Q: The target is a TPM domain-containing protein from the Bacteroidota/Chlorobiota group.

Target sequence: MTQKFLAKYLNDNDLKRIEEKISWVESKTSGEIKLCIKVTRGIYEDTLSPREIAVSEFFNLGMQNTKDRTGILIFILFDERKYEIIADEGIYEKIPEEKWRYVKEIIVNNFRNGNYCDGIIDVINEMGNMLIKEFPADGVNPDELSNEVVVK

Starting minibinder: DESISASKAVIAYFQNRLDEVIELVENGEFADAEKAFVSLVDDVSKPPDLIEIFLKLKSISTESF

Modelled complex:
């Protein structure tokens, strides 16, 4: 269910498209990729940095529990115009610096122009293709009840 | 200091888990609440090294989009 204030950024169809894209990526990789969206920070988070909030959400999602430390969290704090991409240690060494720079460009160029859904999908594609290349699936079926997009 | 940041993130995580237990109690879901609370106490008593995990996570961000 889309919160009222989220609708100015992403509608229900956008969230469905994003969930379907994440599910597709996860069906092709043993890694994990998730999106956590907050429109505003929580009332107990006013002293936390966006990174601290994002990592607490990484923990809330159990993403530290991947077999090879291969989780990626895309975290967006929309009203503050902040984002974090959290990569676990199994992933980080495999991502060239130019890929990180390109992902930053995707976010800035799309979000600055109001293209939130397309920008998120493009980031998922870039990170997902790397996960598929470096950690291809070995026959594990993904969970079809997706909690891959978490709106807080 | 990264160590302070790691502690703040871990504390926020455990706060959220406790809030979830309280919500289950308020909704009358007592069996689920008990299971979640026992799991929480066990994790706090024998934590994975979440501080160490925080320090090994990498993040990218920009000042603003």
């Amino acid at each position: 269910m889309t919160q009222k204030f989220l609708a100015k950024y992403l509608n229900d169809n956008d969230l469905k498209r994003i969930e379907e894209k994440i599910s597709w990526v996860e069906s092709k990789t043993s890694g994990e990729i998730k999106l956590c969206i907050k429109v505003t920070r929580g009332i107990y988070e006013d002293t936390l940095s966006p990174r601290e909030i994002a990592v607490s959400e990484f923990f809330n999602l159990g993403m530290q529990n991947t077999k090879d430390r291969t989780g990626i969290l895309i975290f967006i704090l929309f009203d503050e115009r902040k984002y974090e991409i959290i990569a676990d240690e199994g992933i980080y060494e495999k991502i060239p610096e130019e890929k990180w720079r390109y992902v930053k460009e995707i976010i800035v160029n799309n979000f600055r122009n109001g293209n939130y859904c397309d920008g998120i999908i493009d980031v998922i594609n870039e990170m997902g293709n790397m996960l598929i290349k470096e950690f291809p699936a070995d026959g594990v079926n993904p969970d079809e009840l997706s909690n891959e997009v978490v709106v807080k | 200091d990264e160590s302070i940041s790691a502690s703040k993130a871990v504390i926020a995580y455990f706060q959220n888990r406790l809030d979830e237990v309280i919500e289950l109690v308020e909704n009358g879901e007592f069996a689920d609440a008990e299971k979640a609370f026992v799991s929480l106490v066990d994790d706090v008593s024998k934590p994975p090294d979440l501080i160490e995990i925080f320090l090994k996570l990498k993040s990218i961000s920009t000042e603003s989009f």

A: All the structures and binding outcomes here are computed by a model, and none is measured.

Q: What does the first step, K8L with L57H, do to the binder?

A: It is predicted to destabilize the complex severely, and the starting design remains the running best. Binder Lys8 lies against target Leu48 and Glu52, while binder Leu57 nestles among target Val55, Phe58, Ile86 and Asp88. A polar histidine may suit that largely hydrophobic patch poorly, but the variant has no reliable modelled arrangement, so neither change can be singled out.

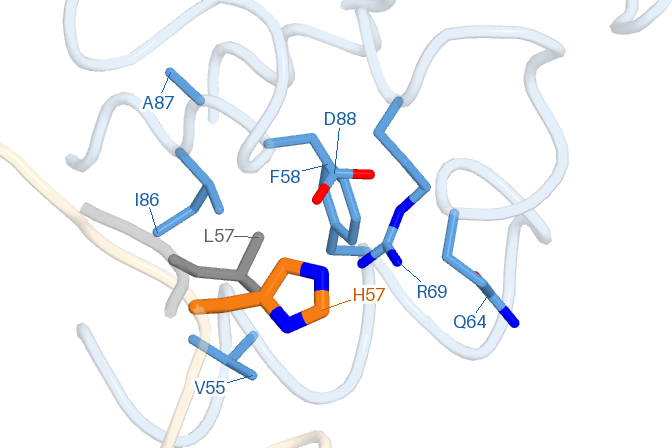
L57H near target Val55, Phe58, Ile86 and Asp88, with the old side chain gray, the new one orange and target residues blue. Dashes in these pictures mark polar contacts in a single prediction; some don't hold up in repeat predictions, and the text doesn't count them.

Q: What about D19R with E63D?

A: Predicted affinity increases, and this becomes the running best. In the binder's first helix, Arg19 rests against target Tyr44, which Asp19 only grazes. On the binder's strand, Asp63 gives up the backbone hydrogen bond from Glu63 to target Lys82. Arginine's longer reach is a plausible source of the gain, though the two changes arrive together.

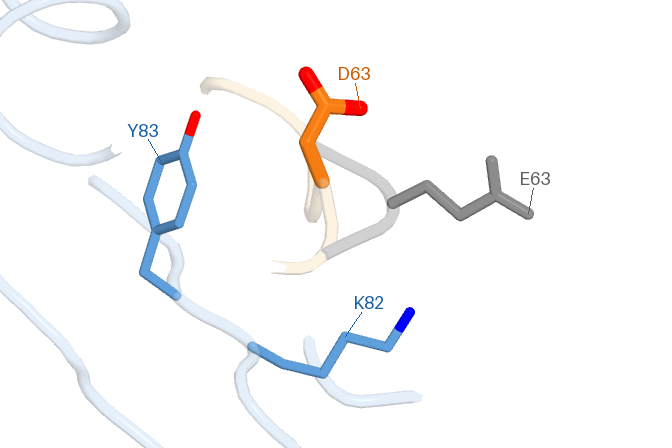
E63D beside target Lys82 and Tyr83.

Q: How do K8R and F65Q fare?

A: Predicted affinity is about the same, so neither is kept. Binder Arg8 reproduces what Lys8 does in the running best, including a salt bridge to target Glu52 and a hydrogen bond to the Thr47 backbone. At the binder's tip, Gln65 loses Phe65's broad contact with target Ile76, Phe78, Tyr83 and Phe111. New hydrogen bonds, from binder Ser61 to target Glu84 and between the backbones of binder Thr62 and target Tyr83, may compensate.

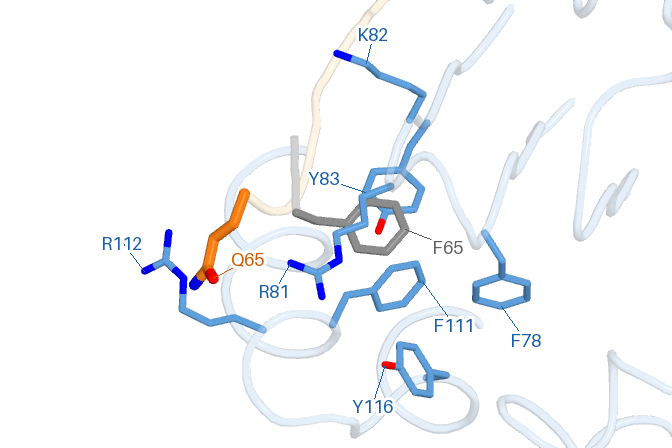
F65Q with target Phe78, Arg81, Tyr83 and Phe111.

Q: And L57F with F65M?

A: The pair is predicted to destabilize the complex and is dropped. Binder Phe57 keeps the leucine's neighbors and adds target Phe59. Binder Met65 still touches target Tyr83 and Phe111, but loses Ile76, Phe78 and the hydrogen bonds to Arg81. Since glutamine gives up more there without a net cost, those losses alone don't explain the result.

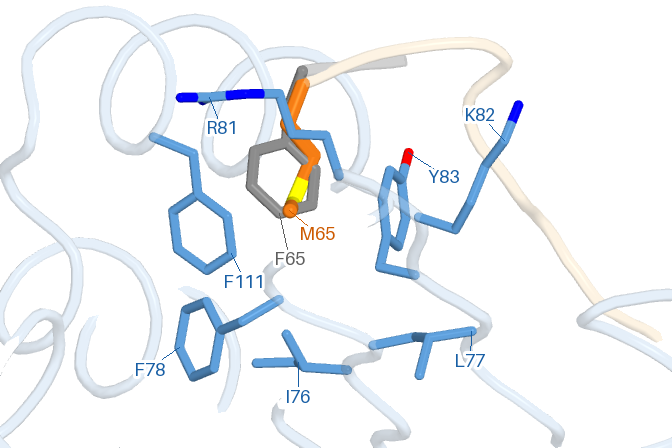
F65M among target Ile76, Phe78, Arg81 and Phe111.

Q: What happens with K58E and F65L?

A: Predicted affinity decreases, and the running best stands. Binder Glu58 retains the backbone pairing with target Ala87 and the contact with Tyr92, although its charge is reversed. Binder Leu65 touches target Arg81, Val108 and Phe111, but no longer Ile76 or Phe78. Either the charge reversal or the altered fit at the tip could be responsible.

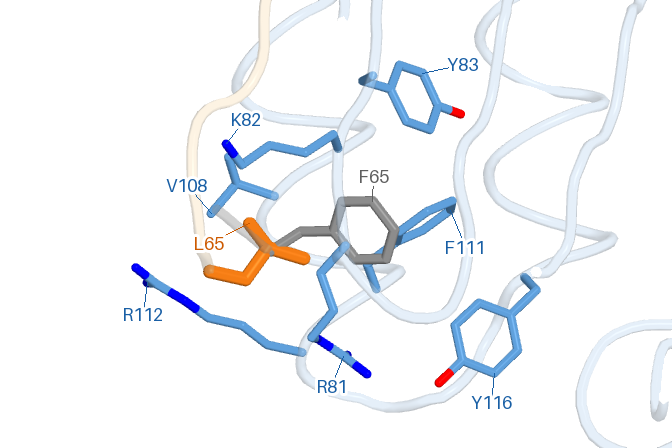
F65L near target Arg81, Val108 and Phe111.

Q: What comes of K8N with I53T?

A: Predicted affinity is essentially unchanged, and neither is carried forward. Binder Asn8 replaces the salt bridge to target Glu52 with a hydrogen bond and lets go of Thr47 and Leu48. In the binder's second helix, the smaller Thr53 keeps target Phe59 but loses Gln64 and Arg69. A new salt bridge from binder Lys56 to target Glu89 may offset this.

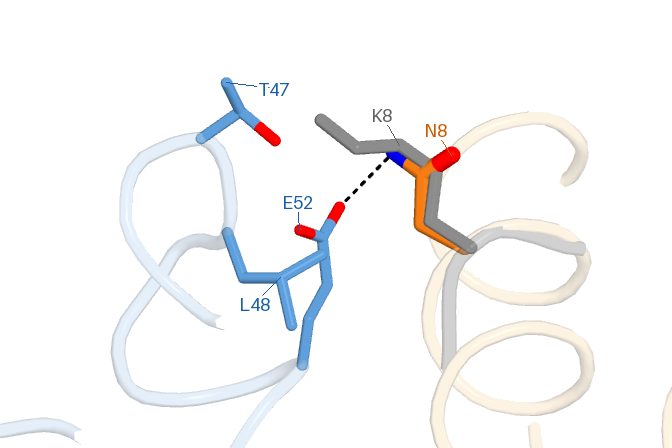
K8N beside target Thr47, Leu48 and Glu52.

Q: How about F54E with I60Q?

A: Together they are predicted to destabilize the complex, so both are discarded. Binder Glu54 forms a salt bridge with target Arg51, where Phe54 offers a ring to lean on, but binder Glu2 loses its own bridge to that arginine. Binder Gln60 keeps its backbone pairing with target Ile85 and contact with Trp100, while losing Lys104. Putting polar groups against hydrophobic surface probably costs more than the exchanged bridge returns.

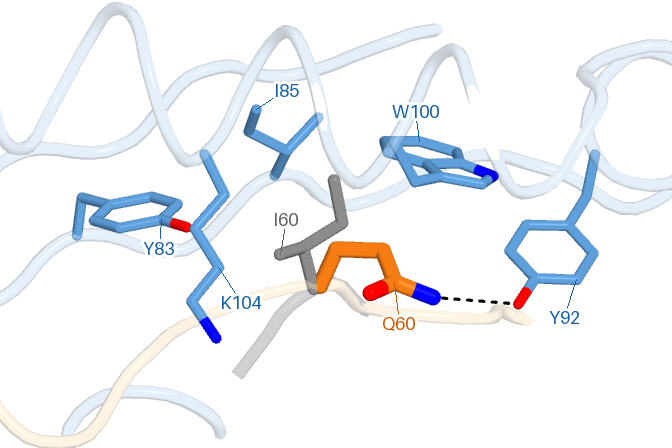
I60Q with target Ile85, Trp100 and Lys104.

Q: What do Y13R and S61N do?

A: Predicted affinity decreases sharply, and the running best is retained. Binder Tyr13 lies against target Phe59 and Asn60, while binder Ser61 only skims target Tyr83, Glu84 and Lys104. Arginine may be a poor substitute for the ring, or asparagine may crowd the strand. The model cannot place this variant with confidence, so both ideas are conjecture.

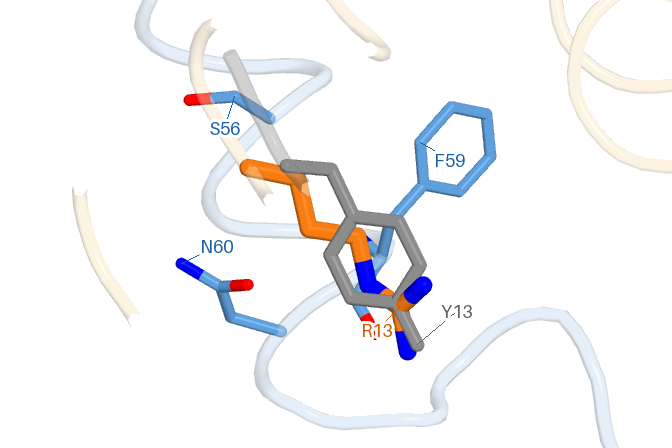
Y13R near target Ser56, Phe59 and Asn60.

Q: And K8R, K56W and S59D together?

A: This step is predicted to destabilize the complex and is set aside. Binder Arg8 again mimics lysine, and binder Trp56 stays against target Glu89 while adding a backbone hydrogen bond to Tyr92. Binder Asp59 replaces serine's hydrogen bond to target Glu84 with a nearby like charge, and makes no salt bridge to Arg51. That uncompensated repulsion may contribute, as may the loss of binder Glu2's bridge to target Arg51.

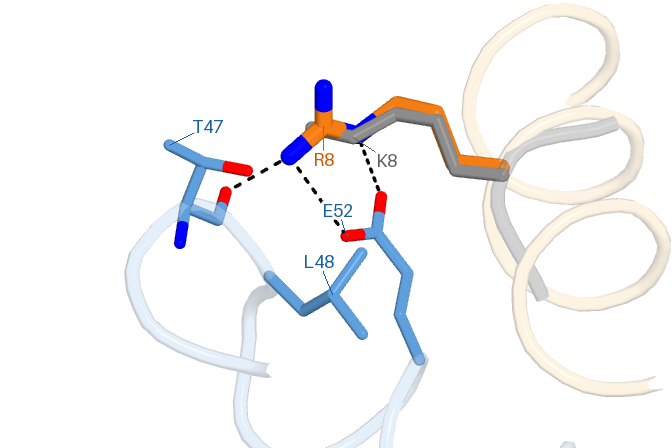
K8R beside target Thr47, Leu48 and Glu52.

Q: What is the effect of S61G with F65Q?

A: Predicted affinity holds roughly level, and the pair is not adopted. Binder Gly61, like serine, makes only faint contact with target Tyr83 and Glu84. Binder Gln65 again leaves the hydrophobic patch around target Phe78 and Phe111. As before, binder Thr62 gains backbone pairing with target Tyr83, which suggests that better strand pairing can make up for the missing ring.

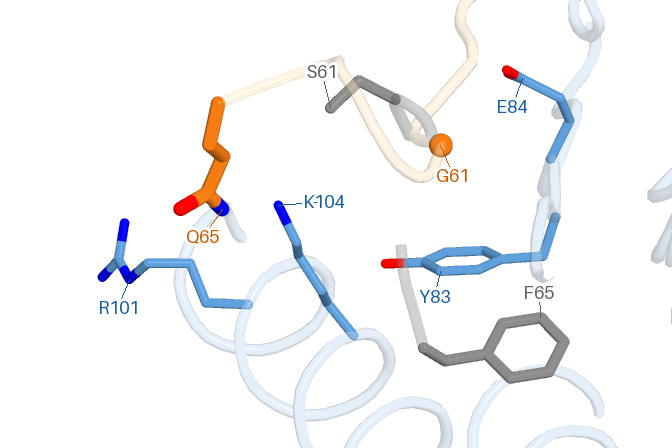
F65Q and S61G near target Tyr83, Glu84 and Lys104, with the old binder laid onto the new pose.

Q: What about P47A with S61G?

A: These are predicted to stabilize the complex, giving a new running best. Binder position 47, in the second helix, has no lasting target contact as proline or alanine, and Gly61 still only brushes target Tyr83 and Glu84. Binder Ser64 gains a hydrogen bond to target Lys82. The contacts explain little, though the changes may let the helix and strand settle differently.

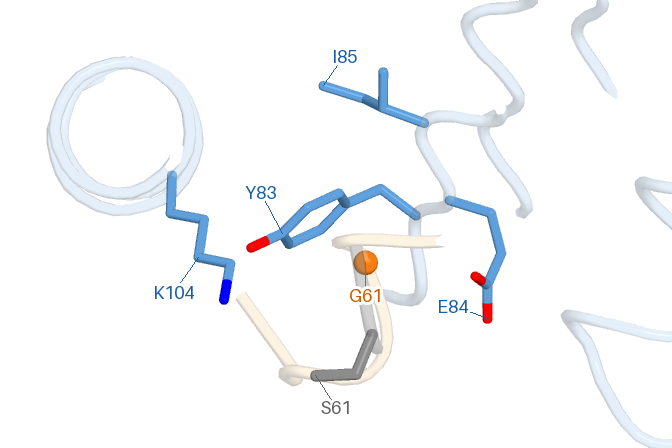
S61G beside target Tyr83, Glu84, Ile85 and Lys104.

Q: How do S59E, T62W and S64D fare?

A: Predicted affinity increases, and all three enter the running best. Binder Glu59 sits near the like charge of target Glu84 but, unlike the shorter aspartate, forms a salt bridge with Arg51. Binder Trp62 lies against target Glu84 and keeps a backbone hydrogen bond to Tyr83. Binder Asp64 turns serine's hydrogen bond with target Lys82 into a salt bridge and adds a backbone hydrogen bond to Arg112.

Binder Gly61 and Asp63 also gain backbone pairing with target Ile85 and Tyr83, respectively, while binder Lys8 loses its bridge to target Glu52. Matched charges and fuller pairing probably help, but the credit cannot be divided.

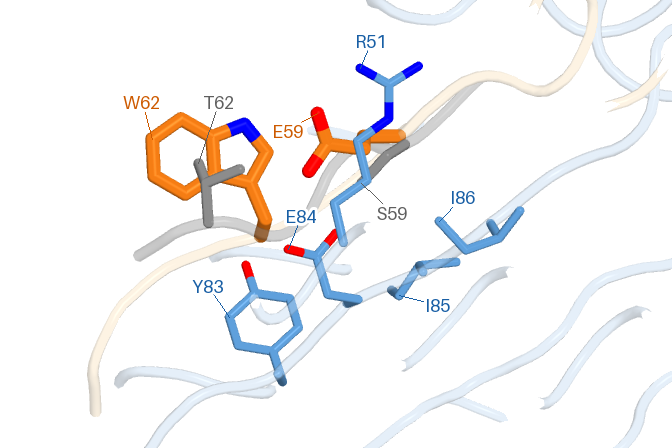
S59E and T62W along target Arg51, Tyr83, Glu84 and Ile86.

Q: What happens with K8R, Y13F and L57M?

A: The trio is predicted to destabilize the complex and is not kept. Binder Arg8 restores the bonds to target Thr47 and Glu52, and binder Phe13 adds target Ser56 to the tyrosine's contacts. Binder Met57, however, loses target Asp88, and binder Asp63 no longer pairs with target Tyr83. A looser fit along the loop and strand may outweigh the helix's gains.

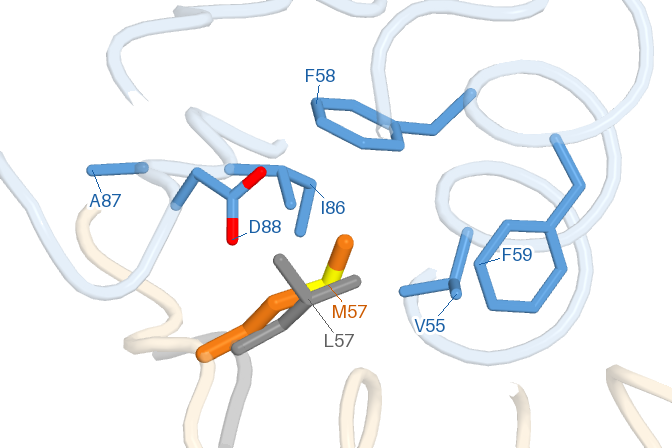
L57M among target Val55, Phe58, Ile86 and Asp88.

Q: And N16S with E59M?

A: Predicted affinity decreases, leaving the running best in place. Binder Ser16 preserves asparagine's hydrogen bond to target Asn60. Binder Met59 touches target Arg51, Val55 and Ile86 and escapes the repulsion from Glu84, but cannot form the salt bridge. Binder Gly61 also loses its pairing with target Ile85. The added hydrophobic contact apparently fails to repay these losses.

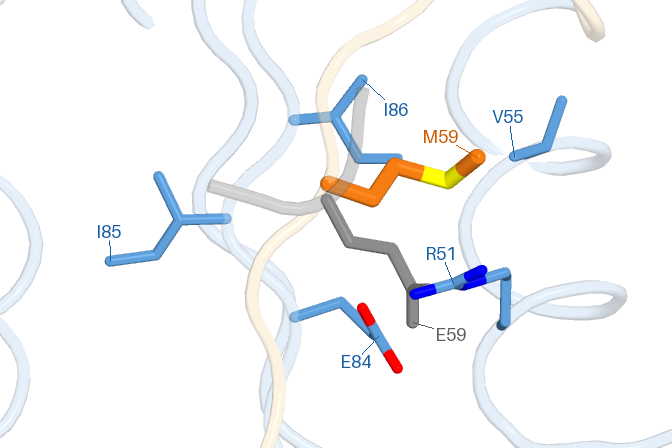
E59M near target Arg51, Val55, Glu84 and Ile86.

Q: What does Y13F do alongside E59M?

A: This combination is predicted to destabilize the complex and is dropped. Binder Phe13 keeps the tyrosine's contacts with target Phe59 and Asn60. Binder Met59 again forfeits the bridge to target Arg51, which also loses binder Glu2 and Phe54. Binder Lys58 gains a bridge to target Glu97, seemingly too little to compensate.

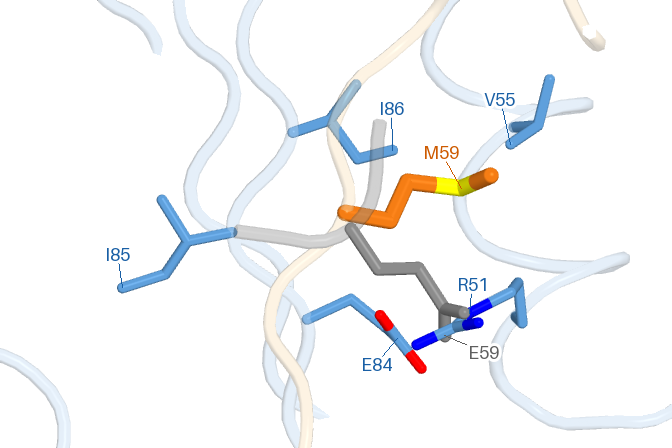
E59M with target Arg51, Val55, Ile85 and Ile86.

Q: And K8R with E59M?

A: Predicted affinity decreases, so neither is retained. Binder Arg8 regains the bonds to target Thr47 and Glu52, but with binder Met59, target Arg51 again loses both salt bridges and its contact with binder Phe54. E59M is never tested alone, yet the same outcome with three different partners suggests that glutamate suits this position better.

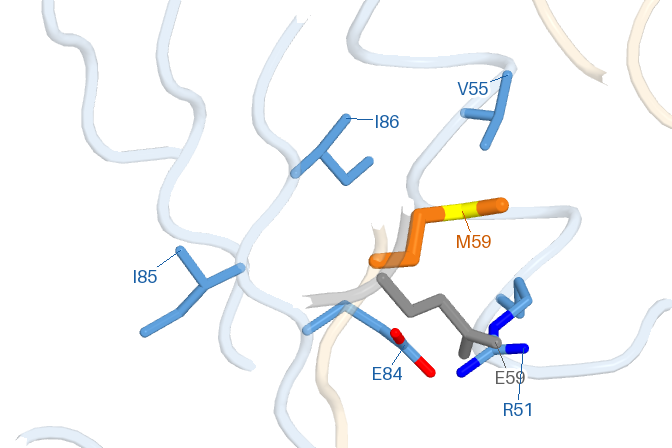
E59M beside target Arg51, Glu84 and Ile86.

Q: What comes of A9N with N16Q?

A: They are predicted to destabilize the complex greatly, and the running best stays. Binder Ala9 fits against target Glu52 and Val55, whereas Asn9 bonds to the Glu52 backbone and loses Val55. Binder Gln16 loses the hydrogen bond to target Asn60, which both asparagine and serine make. Binder Glu2 and Ser5 shed contacts too, suggesting that the larger side chains displace the first helix.

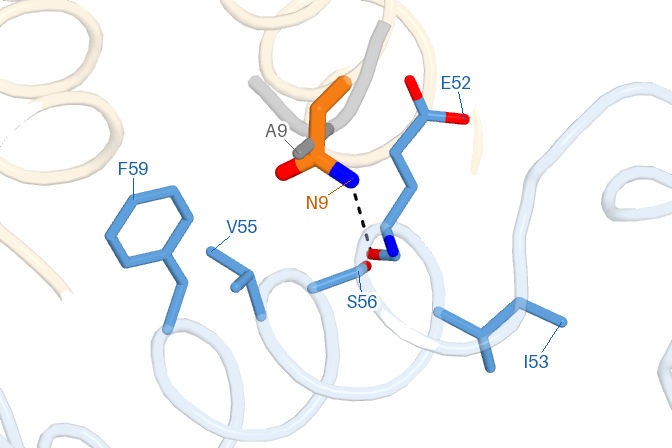
A9N near target Glu52, Val55 and Ser56.

Q: Which design is best overall?

A: It is the one carrying D19R, E63D, P47A, S61G, S59E, T62W and S64D. Its predicted affinity is far higher than the starting design's, and its interface is modelled with confidence.

Final sequence: DESISASKAVIAYFQNRLREVIELVENGEFADAEKAFVSLVDDVSKAPDLIEIFLKLKEIGWDDF

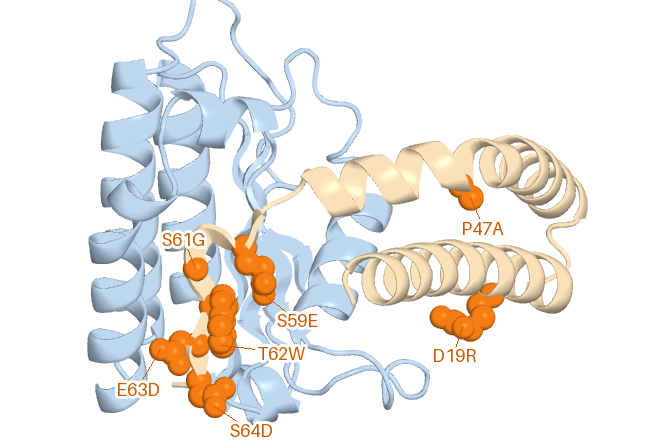
The whole final complex, with the target pale blue, the binder pale orange and the side chains that differ from the start as orange spheres.

Q: What does this target want from a binder?

A: The predictions favor a strand at binder positions 58 to 65 that pairs its backbone with target Ala87, Ile85, Tyr83 and Arg81. Along it, they favor glutamate at 59 for target Arg51, aspartate at 64 for target Lys82 and a hydrophobic residue at 60 for target Trp100, with Gly61 and Trp62 between. Binder Phe65 covers the patch around target Phe78 and Phe111, although designs with glutamine there are predicted to do about as well.

Over target Val55, Phe58 and Phe59, they favor hydrophobic and aromatic side chains, namely binder Leu57, Phe54 and Tyr13. The first helix does best with a small residue at 9, a short hydrogen-bonding one at 16 for target Asn60, and arginine at 19 for target Tyr44. Binder position 8 appears more tolerant.

The predictions argue against polar replacements at binder positions 9, 54, 57 and 60, arginine at 13, glutamine at 16, and aspartate or methionine at 59. Because every step combines changes, each of these preferences is an inference.